User: What does the starting design look like, and how does it sit on its target, a RING-type domain-containing protein from Boletales?

Target: MPRQSIKKVDAASKEPPICIICRDPIDGAAILAPCGHAFDLACITHLFQSSVRDDSLYPPRCCHRNIPFTKVRRYVSQALIADFRLKGREKKTMHRVYCSSPSCGRFLGALHQKSSRKVYDCPAPSCSTRTCGKCRTKYEGVGNHNCVIDAATQQVLDIAQASGWARCPGCSHLIEKIAGCNHMVCRCGTTFDYACK

Starting binder: PPPRIESASVTDDDGRRLRTRARILSDLPTRLVRVSTPELRVERPSSYDFEVIVRDGDGRRIYRFQQGFRPSGAEVRLIDLIPLSAR

Here is the predicted structure of the unmutated complex.
């Protein structure tokens, strides 16, 4: 039997697409990336799961083109849908609060610099930790949380001053200028002069 | 047991990992984690995602934050000082 005649069949008997990840023929639903490459459901699900755990893999891409989540959404668990959407919100959030549980670290939401009353409940199924949305510490009480970050903030300011670092007046992140112009533009949109730190 | 840095990483918005330096500053009323990038010359608007994992007797603490910079003709190092709770 000539092997090559099997490869070029008509549409009714077409050879199944090959998954770019595992190199196996795809039985059932094939997900096509914008570049034309095909993925079986298991491999593309794993790719999306990995993107939630590793920032270097987010967003999932093939041939340098993002793979739309809408192509995958109906084939994956509710848990993955929630986690992937949460990662998207995380990447869009300028100043972030993560779960204060030592073993968790899940993204909770935006920092609330002006309010000491924002307390995040961790949405992870096995985590019941509450985290202050202002100082990022574990909150175990039922009343108001008194943030103790002010003493630690003064230590940070003292070290930055002694080290000659600048602190963005908008978001408080620290920058050390190695060379070049004093005109600074933070990602948060604030501009400042390094010399006036 | 005293806290120790288990890992530290910085990822740029192209998904590349940068070499990261992290150290615990312990001779302070509140212990701090210092984390920094290498020297950066930013030719386009860029964002950097930081992750630092600290281990102590109570387990792992995971710190994630974002910092970014726009072109200004400067070479910079991005730094954070992260307070650890005293015990």
């Amino acid at each position: 039997m000539p092997r090559q005649s099997i490869k070029k069949v008509d549409a009714a008997s077409k050879e199944p697409p090959i998954c770019i990840i595992c190199r196996d023929p795809i039985d059932g639903a094939a997900i096509l990336a914008p570049c034309g490459h095909a993925f079986d459901l298991a491999c593309i699900t794993h790719l999306f799961q990995s993107s939630v755990r590793d920032d270097s893999l987010y967003p999932p891409r093939c041939c340098h083109r993002n793979i739309p989540f809408t192509k995958v959404r109906r084939y994956v668990s509710q848990a993955l849908i929630a986690d992937f959407r949460l990662k998207g919100r995380e990447k869009k959030t300028m100043h972030r609060v993560y779960c204060s549980s030592p073993s968790c670290g899940r993204f909770l939401g935006a920092l609330h610099q002006k309010s000491s009353r924002k307390v995040y409940d961790c949405p992870a199924p096995s985590c019941s930790t509450r985290t202050c949305g202002k100082c990022r510490t574990k909150y175990e009480g039922v009343g108001n949380h008194n943030c103790v970050i002010d003493a630690a903030t003064q230590q940070v300011l003292d070290i930055a001053q002694a080290s000659g670092w600048a602190r963005c007046p908008g978001c408080s992140h620290l920058i050390e200028k190695i060379a070049g112009c004093n005109h600074m533009v933070c990602r948060c949109g604030t501009t400042f002069d390094y010399a006036c730190k | 047991p005293p806290p120790r840095i288990e890992s530290a990483s910085v990822t740029d918005d192209d998904g590349r990992r940068l070499r990261t330096r992290a150290r615990i500053l312990s001779d302070l009323p509140t212990r701090l984690v210092r984390v920094s990038t290498p020297e950066l010359r930013v030719e386009r608007p860029s964002s950097y995602d930081f992750e630092v994992i600290v281990r102590d007797g109570d387990g792992r603490r995971i710190y994630r934050f974002q910092q970014g910079f726009r072109p200004s003709g400067a070479e910079v190092r991005l730094i954070d000082l992260i307070p650890l709770s005293a015990r």

Advisor: The structures and outcomes here all come from computational prediction, with nothing measured. The 87-residue minibinder pairs strands 7 and 8 with target strands through backbone hydrogen bonds. Binder F69 rests on target I175, M184 and V185, while binder L81 meets target V156, I159, W165 and L174. Binder D49 forms salt bridges with target K91 and R96.

User: The first step makes P29T, R60K, I62H and Q66R. What happens?

Advisor: The variant scores below the start and has no reliable pose. Binder Q66 originally lies against target R96, so arginine might introduce charge repulsion. The other three positions only graze the target, but no single substitution can be blamed.

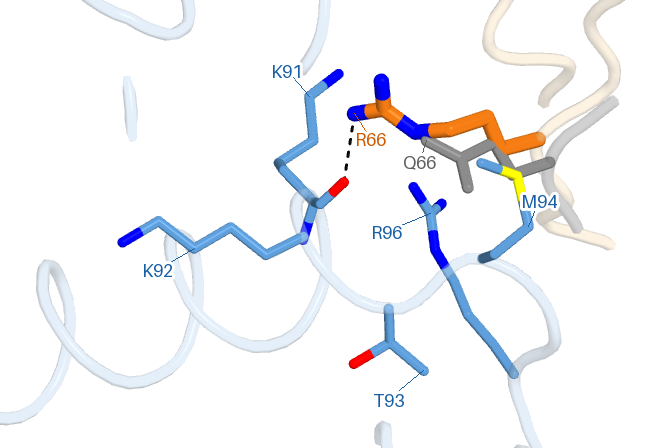
Q66R near target K91, M94 and R96, with the old side chain gray, the new one orange and target residues blue. In every panel, a dashed line is a polar contact in that particular model; the text counts only contacts that most of the models share.

User: What about D14E, T30N, R61Q and L78V?

Advisor: They are predicted to be very damaging, leaving the binder's placement uncertain. In the start, binder T30 touches target A152 and Q155, binder R61 pairs with target P102, and binder L78 leans on target I175. The substitutions could disturb any of these.

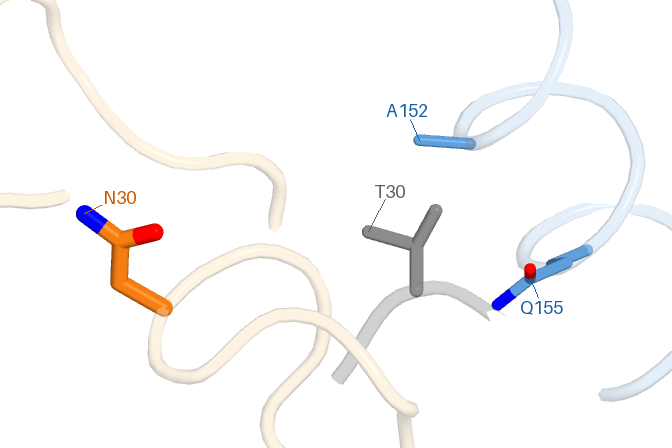
T30N beside target A152 and Q155, with the variant overlaid on the earlier pose.

User: And F69Y, R70Q, E75R and D80Q?

Advisor: The modelled interface improves, and this becomes the working design. Binder Y69 keeps the phenylalanine's contacts and adds target C186, while binder Q70 retains its backbone bond to target V185 and reaches target R187. Binder R75 keeps the backbone bonds to target I178 and A179, and binder Q80 makes no lasting contact. Broader packing may help, though the credit belongs to the set.

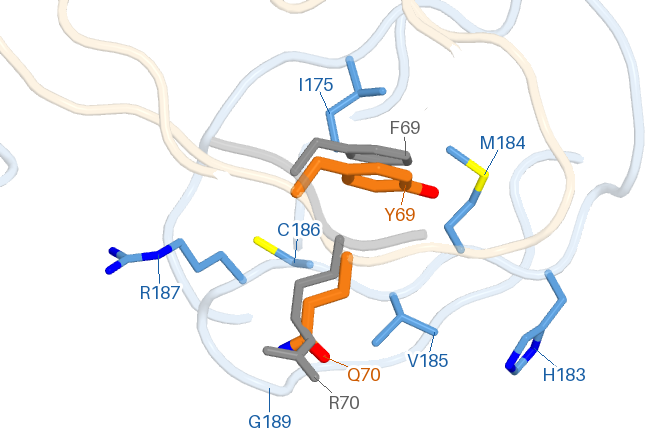
F69Y and R70Q with target I175, M184, V185, C186 and R187.

User: How do E39Q, F65M, R75K and R87E fare?

Advisor: They are predicted to be tolerated, without gain, so the working design stands. Binder Q39 still touches target I178, and binder K75 preserves the arginine's backbone bonds and charge. Binder positions 65 and 87 only brush the target before and after.

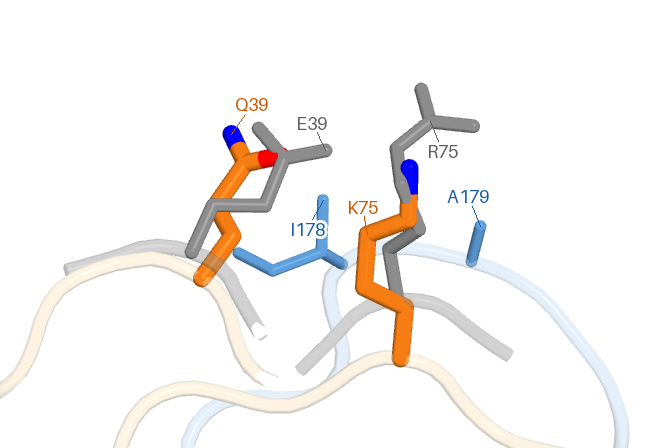
R75K and E39Q near target I178 and A179.

User: Next come I79R and P83R.

Advisor: The pair is predicted to impair binding and is dropped. Binder R79 stays against target W165 and gains a salt bridge to target E176. Binder R83 gains one to target D150 but loses the proline's contact with target V156. The new charge pairs may not repay the loss of nonpolar side chains.

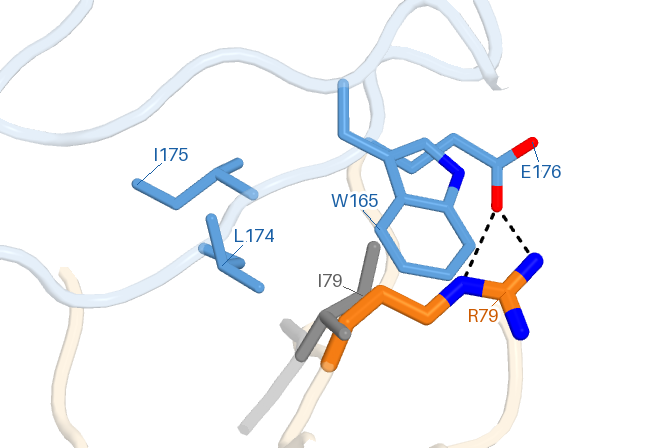
I79R among target W165, L174, I175 and E176.

User: What do D58S and L81G do?

Advisor: The modelled interface deteriorates sharply. Binder L81 fills a hydrophobic patch of target V156, I159, W165 and L174, whereas glycine only skims target V156. Binder position 58 has no stable contact either way, so losing the leucine is the likelier cause.

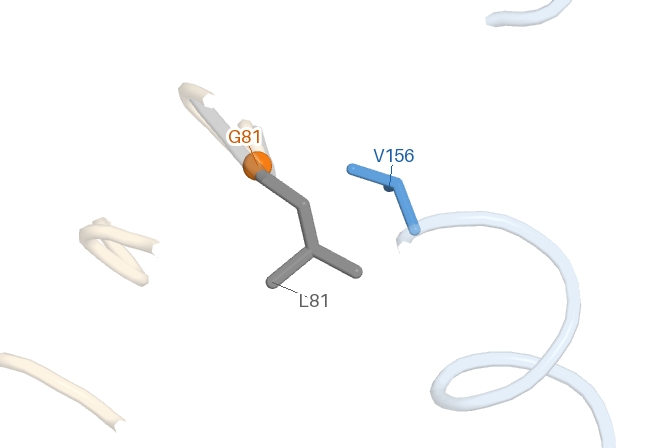
L81G near target V156, with the old binder overlaid on the new pose.

User: And R61Y, Y69R, A74V and I79V?

Advisor: This set scores far below the working design and yields no trustworthy pose. Arginine puts a charge where binder Y69 covers nonpolar target I175, M184 and V185, a plausible mismatch. However, the other three positions also touch the target and could contribute.

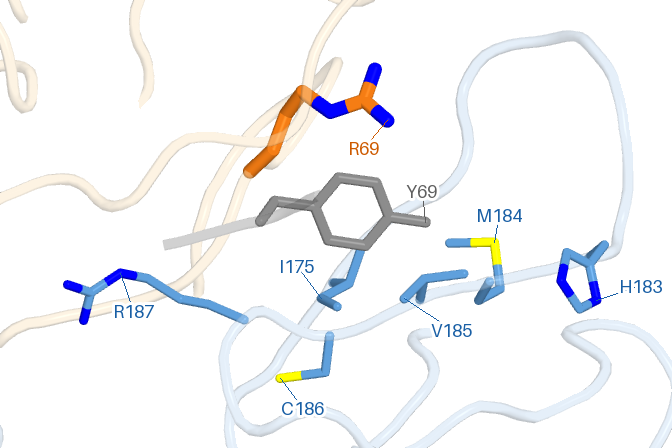
Y69R near target I175, M184 and V185, with the variant overlaid on the earlier pose.

User: What follows from L32Y and V42L?

Advisor: They are predicted to boost binding greatly, and both enter the working design. Binder L32 touches only target V156, but tyrosine spreads across the target helix at Q155, V156 and I159 and hydrogen bonds to the backbone of target A152. Binder position 42 stays out of contact, so the tyrosine probably drives the gain.

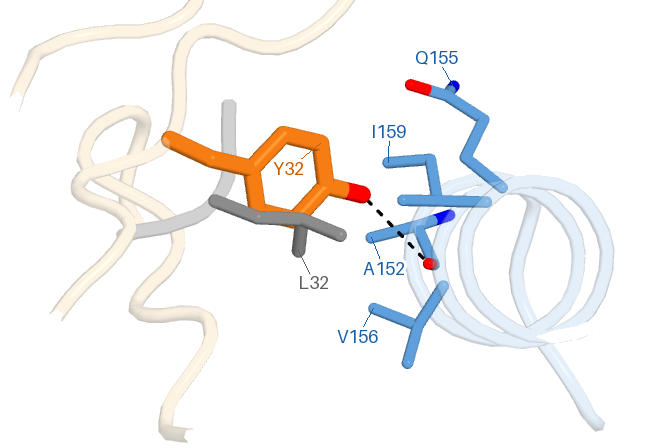
L32Y with target A152, Q155, V156 and I159.

User: How about R17Y and R77L?

Advisor: Together they are predicted to diminish binding. Binder Y17 gains contacts with target D54 and S56. Binder L77 keeps its backbone bond to target E176 but gives up the salt bridge to it and the contact with target I178, losses that seem to outweigh the gains.

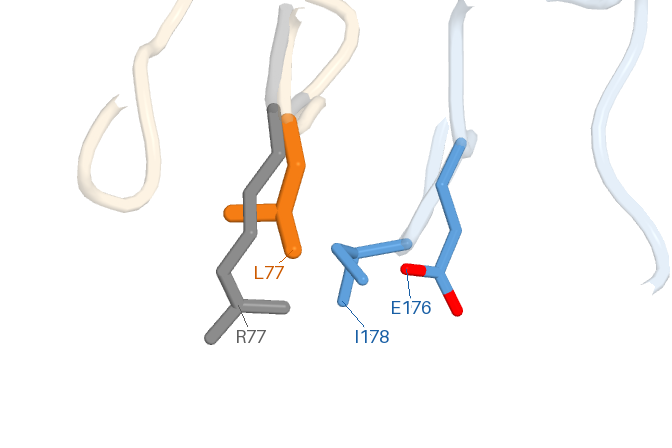
R77L beside target E176 and I178.

User: Q70R and R75E restore two starting residues. What is the result?

Advisor: The variant scores below the working design. Backbone bonds persist at both positions, but binder E75 lacks the arginine's contact with target I178. Its negative charge may also be less suitable near target E176, although the two reversions are not separated.

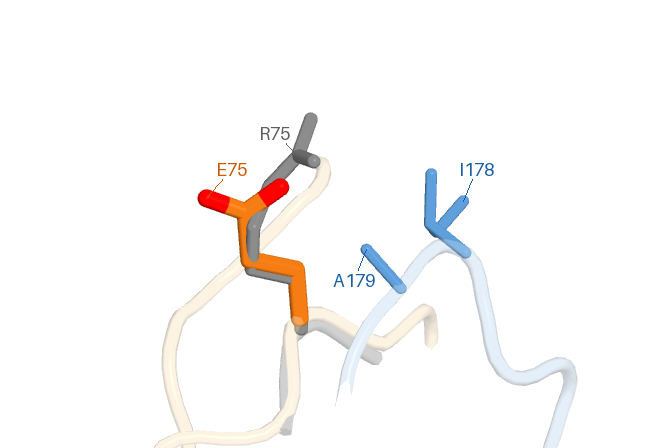
R75E beside target I178 and A179.

User: And Q70N with A86S?

Advisor: The modelled interface is about as good as before, and the working design is unchanged. Binder N70 holds target V185 as glutamine does and adds a hydrogen bond to target R187, without evident benefit. Binder position 86 remains free of steady contact.

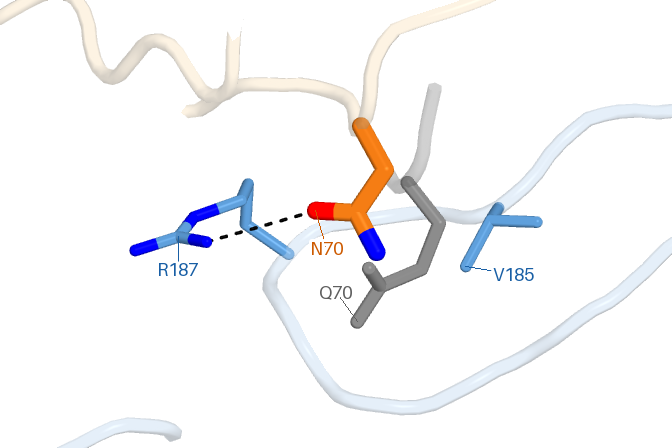
Q70N with target V185 and R187.

User: What happens with Y69Q and A74F?

Advisor: They are predicted to be severely damaging, and no dependable pose emerges. Glutamine removes the binder ring that covers target I175, M184, V185, C186 and F192. Phenylalanine might also crowd the target loop at A179 to C181, which binder A74 only grazes. Both steps that remove the ring also enlarge position 74, so the effects remain entangled.

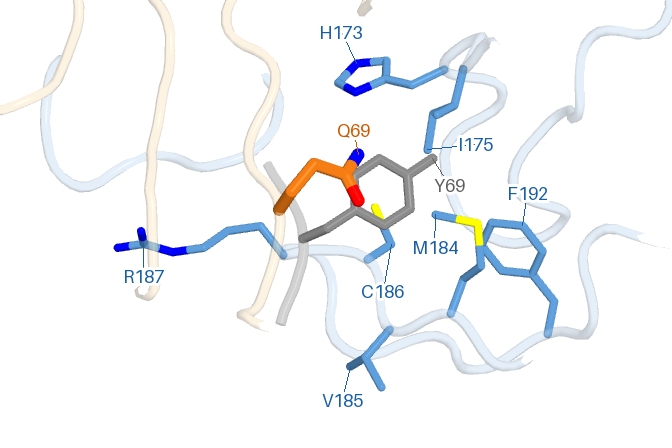
Y69Q with target I175, M184, V185, C186 and F192.

User: Now take R61E, R64I, I79Y and A86V.

Advisor: The modelled interface deteriorates greatly. Binder I64 still meets target Y98 but cannot make the arginine's hydrogen bond to the backbone of target G105. Binder Y79 gains a hydrogen bond to target E176 while losing side-chain contact with target L174. Either loss could matter, whereas binder positions 61 and 86 make no steady contact.

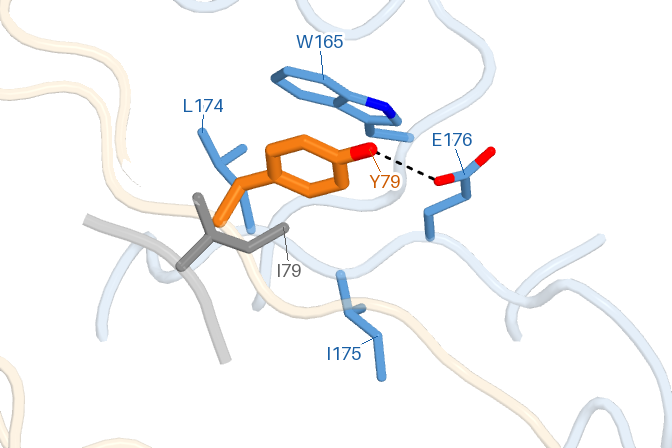
I79Y among target W165, L174, I175 and E176.

User: And S46A, R64K, R75M and L78Y?

Advisor: The prediction is greatly impaired binding. Binder K64 forms salt bridges with target D55 and E90 but loses the bond to target G105, and binder Y78 gives up the leucine's contact with target I175. Binder M75 keeps its backbone bonds but loses its charge, while binder A46 drops only a faint contact. The damage may be shared.

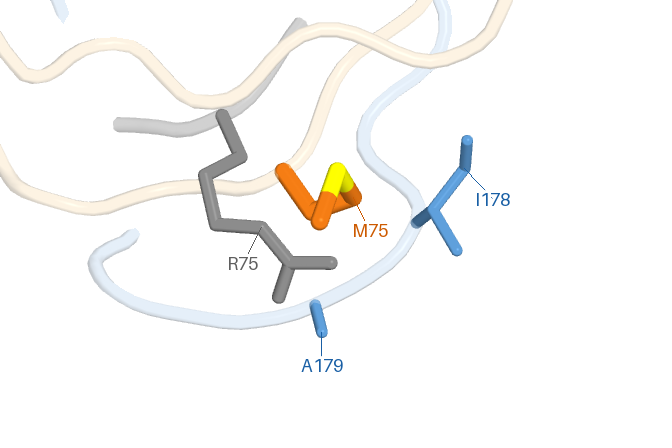
R75M beside target I178 and A179.

User: What about D14Y and L28S?

Advisor: They are predicted to be damaging. Serine loses binder L28's contact with target I159, and neighbouring binder P29 and T30 let go of target Q155. Binder position 14 hardly engages the target, which points to the shortened loop side chain.

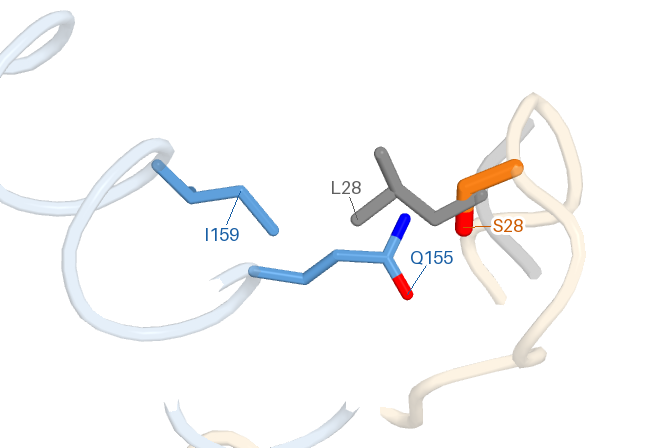
L28S near target Q155 and I159.

User: Which design comes out best?

Advisor: The one carrying L32Y, V42L, F69Y, R70Q, E75R and D80Q, which scores far above the start and has a confidently predicted interface.

Final binder: PPPRIESASVTDDDGRRLRTRARILSDLPTRYVRVSTPELRLERPSSYDFEVIVRDGDGRRIYRFQQGYQPSGARVRLIQLIPLSAR

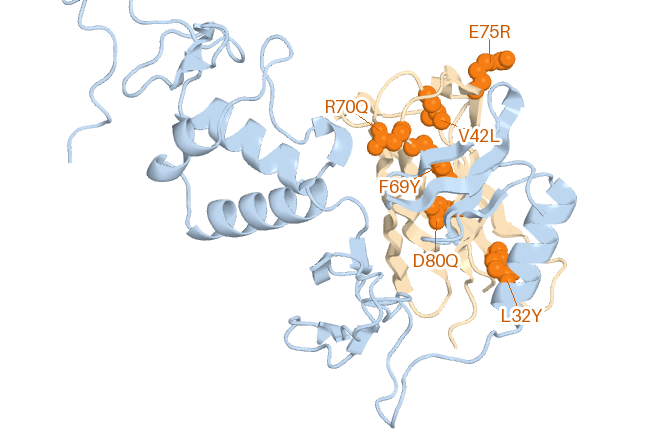
The final complex, with the target pale blue, the binder pale orange and side chains that differ from the start as orange spheres.

User: What does this target want from a binder?

Advisor: The predictions favor backbone pairing with target L174 to A179 and V185 to R187, flanked by nonpolar packing. On the binder, that means an aromatic ring at 69, tyrosine at 32 along the target helix, and leucines at 28, 78 and 81 with isoleucine at 79. They also favor arginine at 64 for the target G105 backbone, arginine at 77 for target E176, a positive side chain at 75 and a neutral amide at 70.

Avoid shrinking the hydrophobic side chains, replacing the ring at 69, enlarging 74, or trading nonpolar packing for extra polar contacts. Since the substitutions come in groups, each of these preferences is an inference.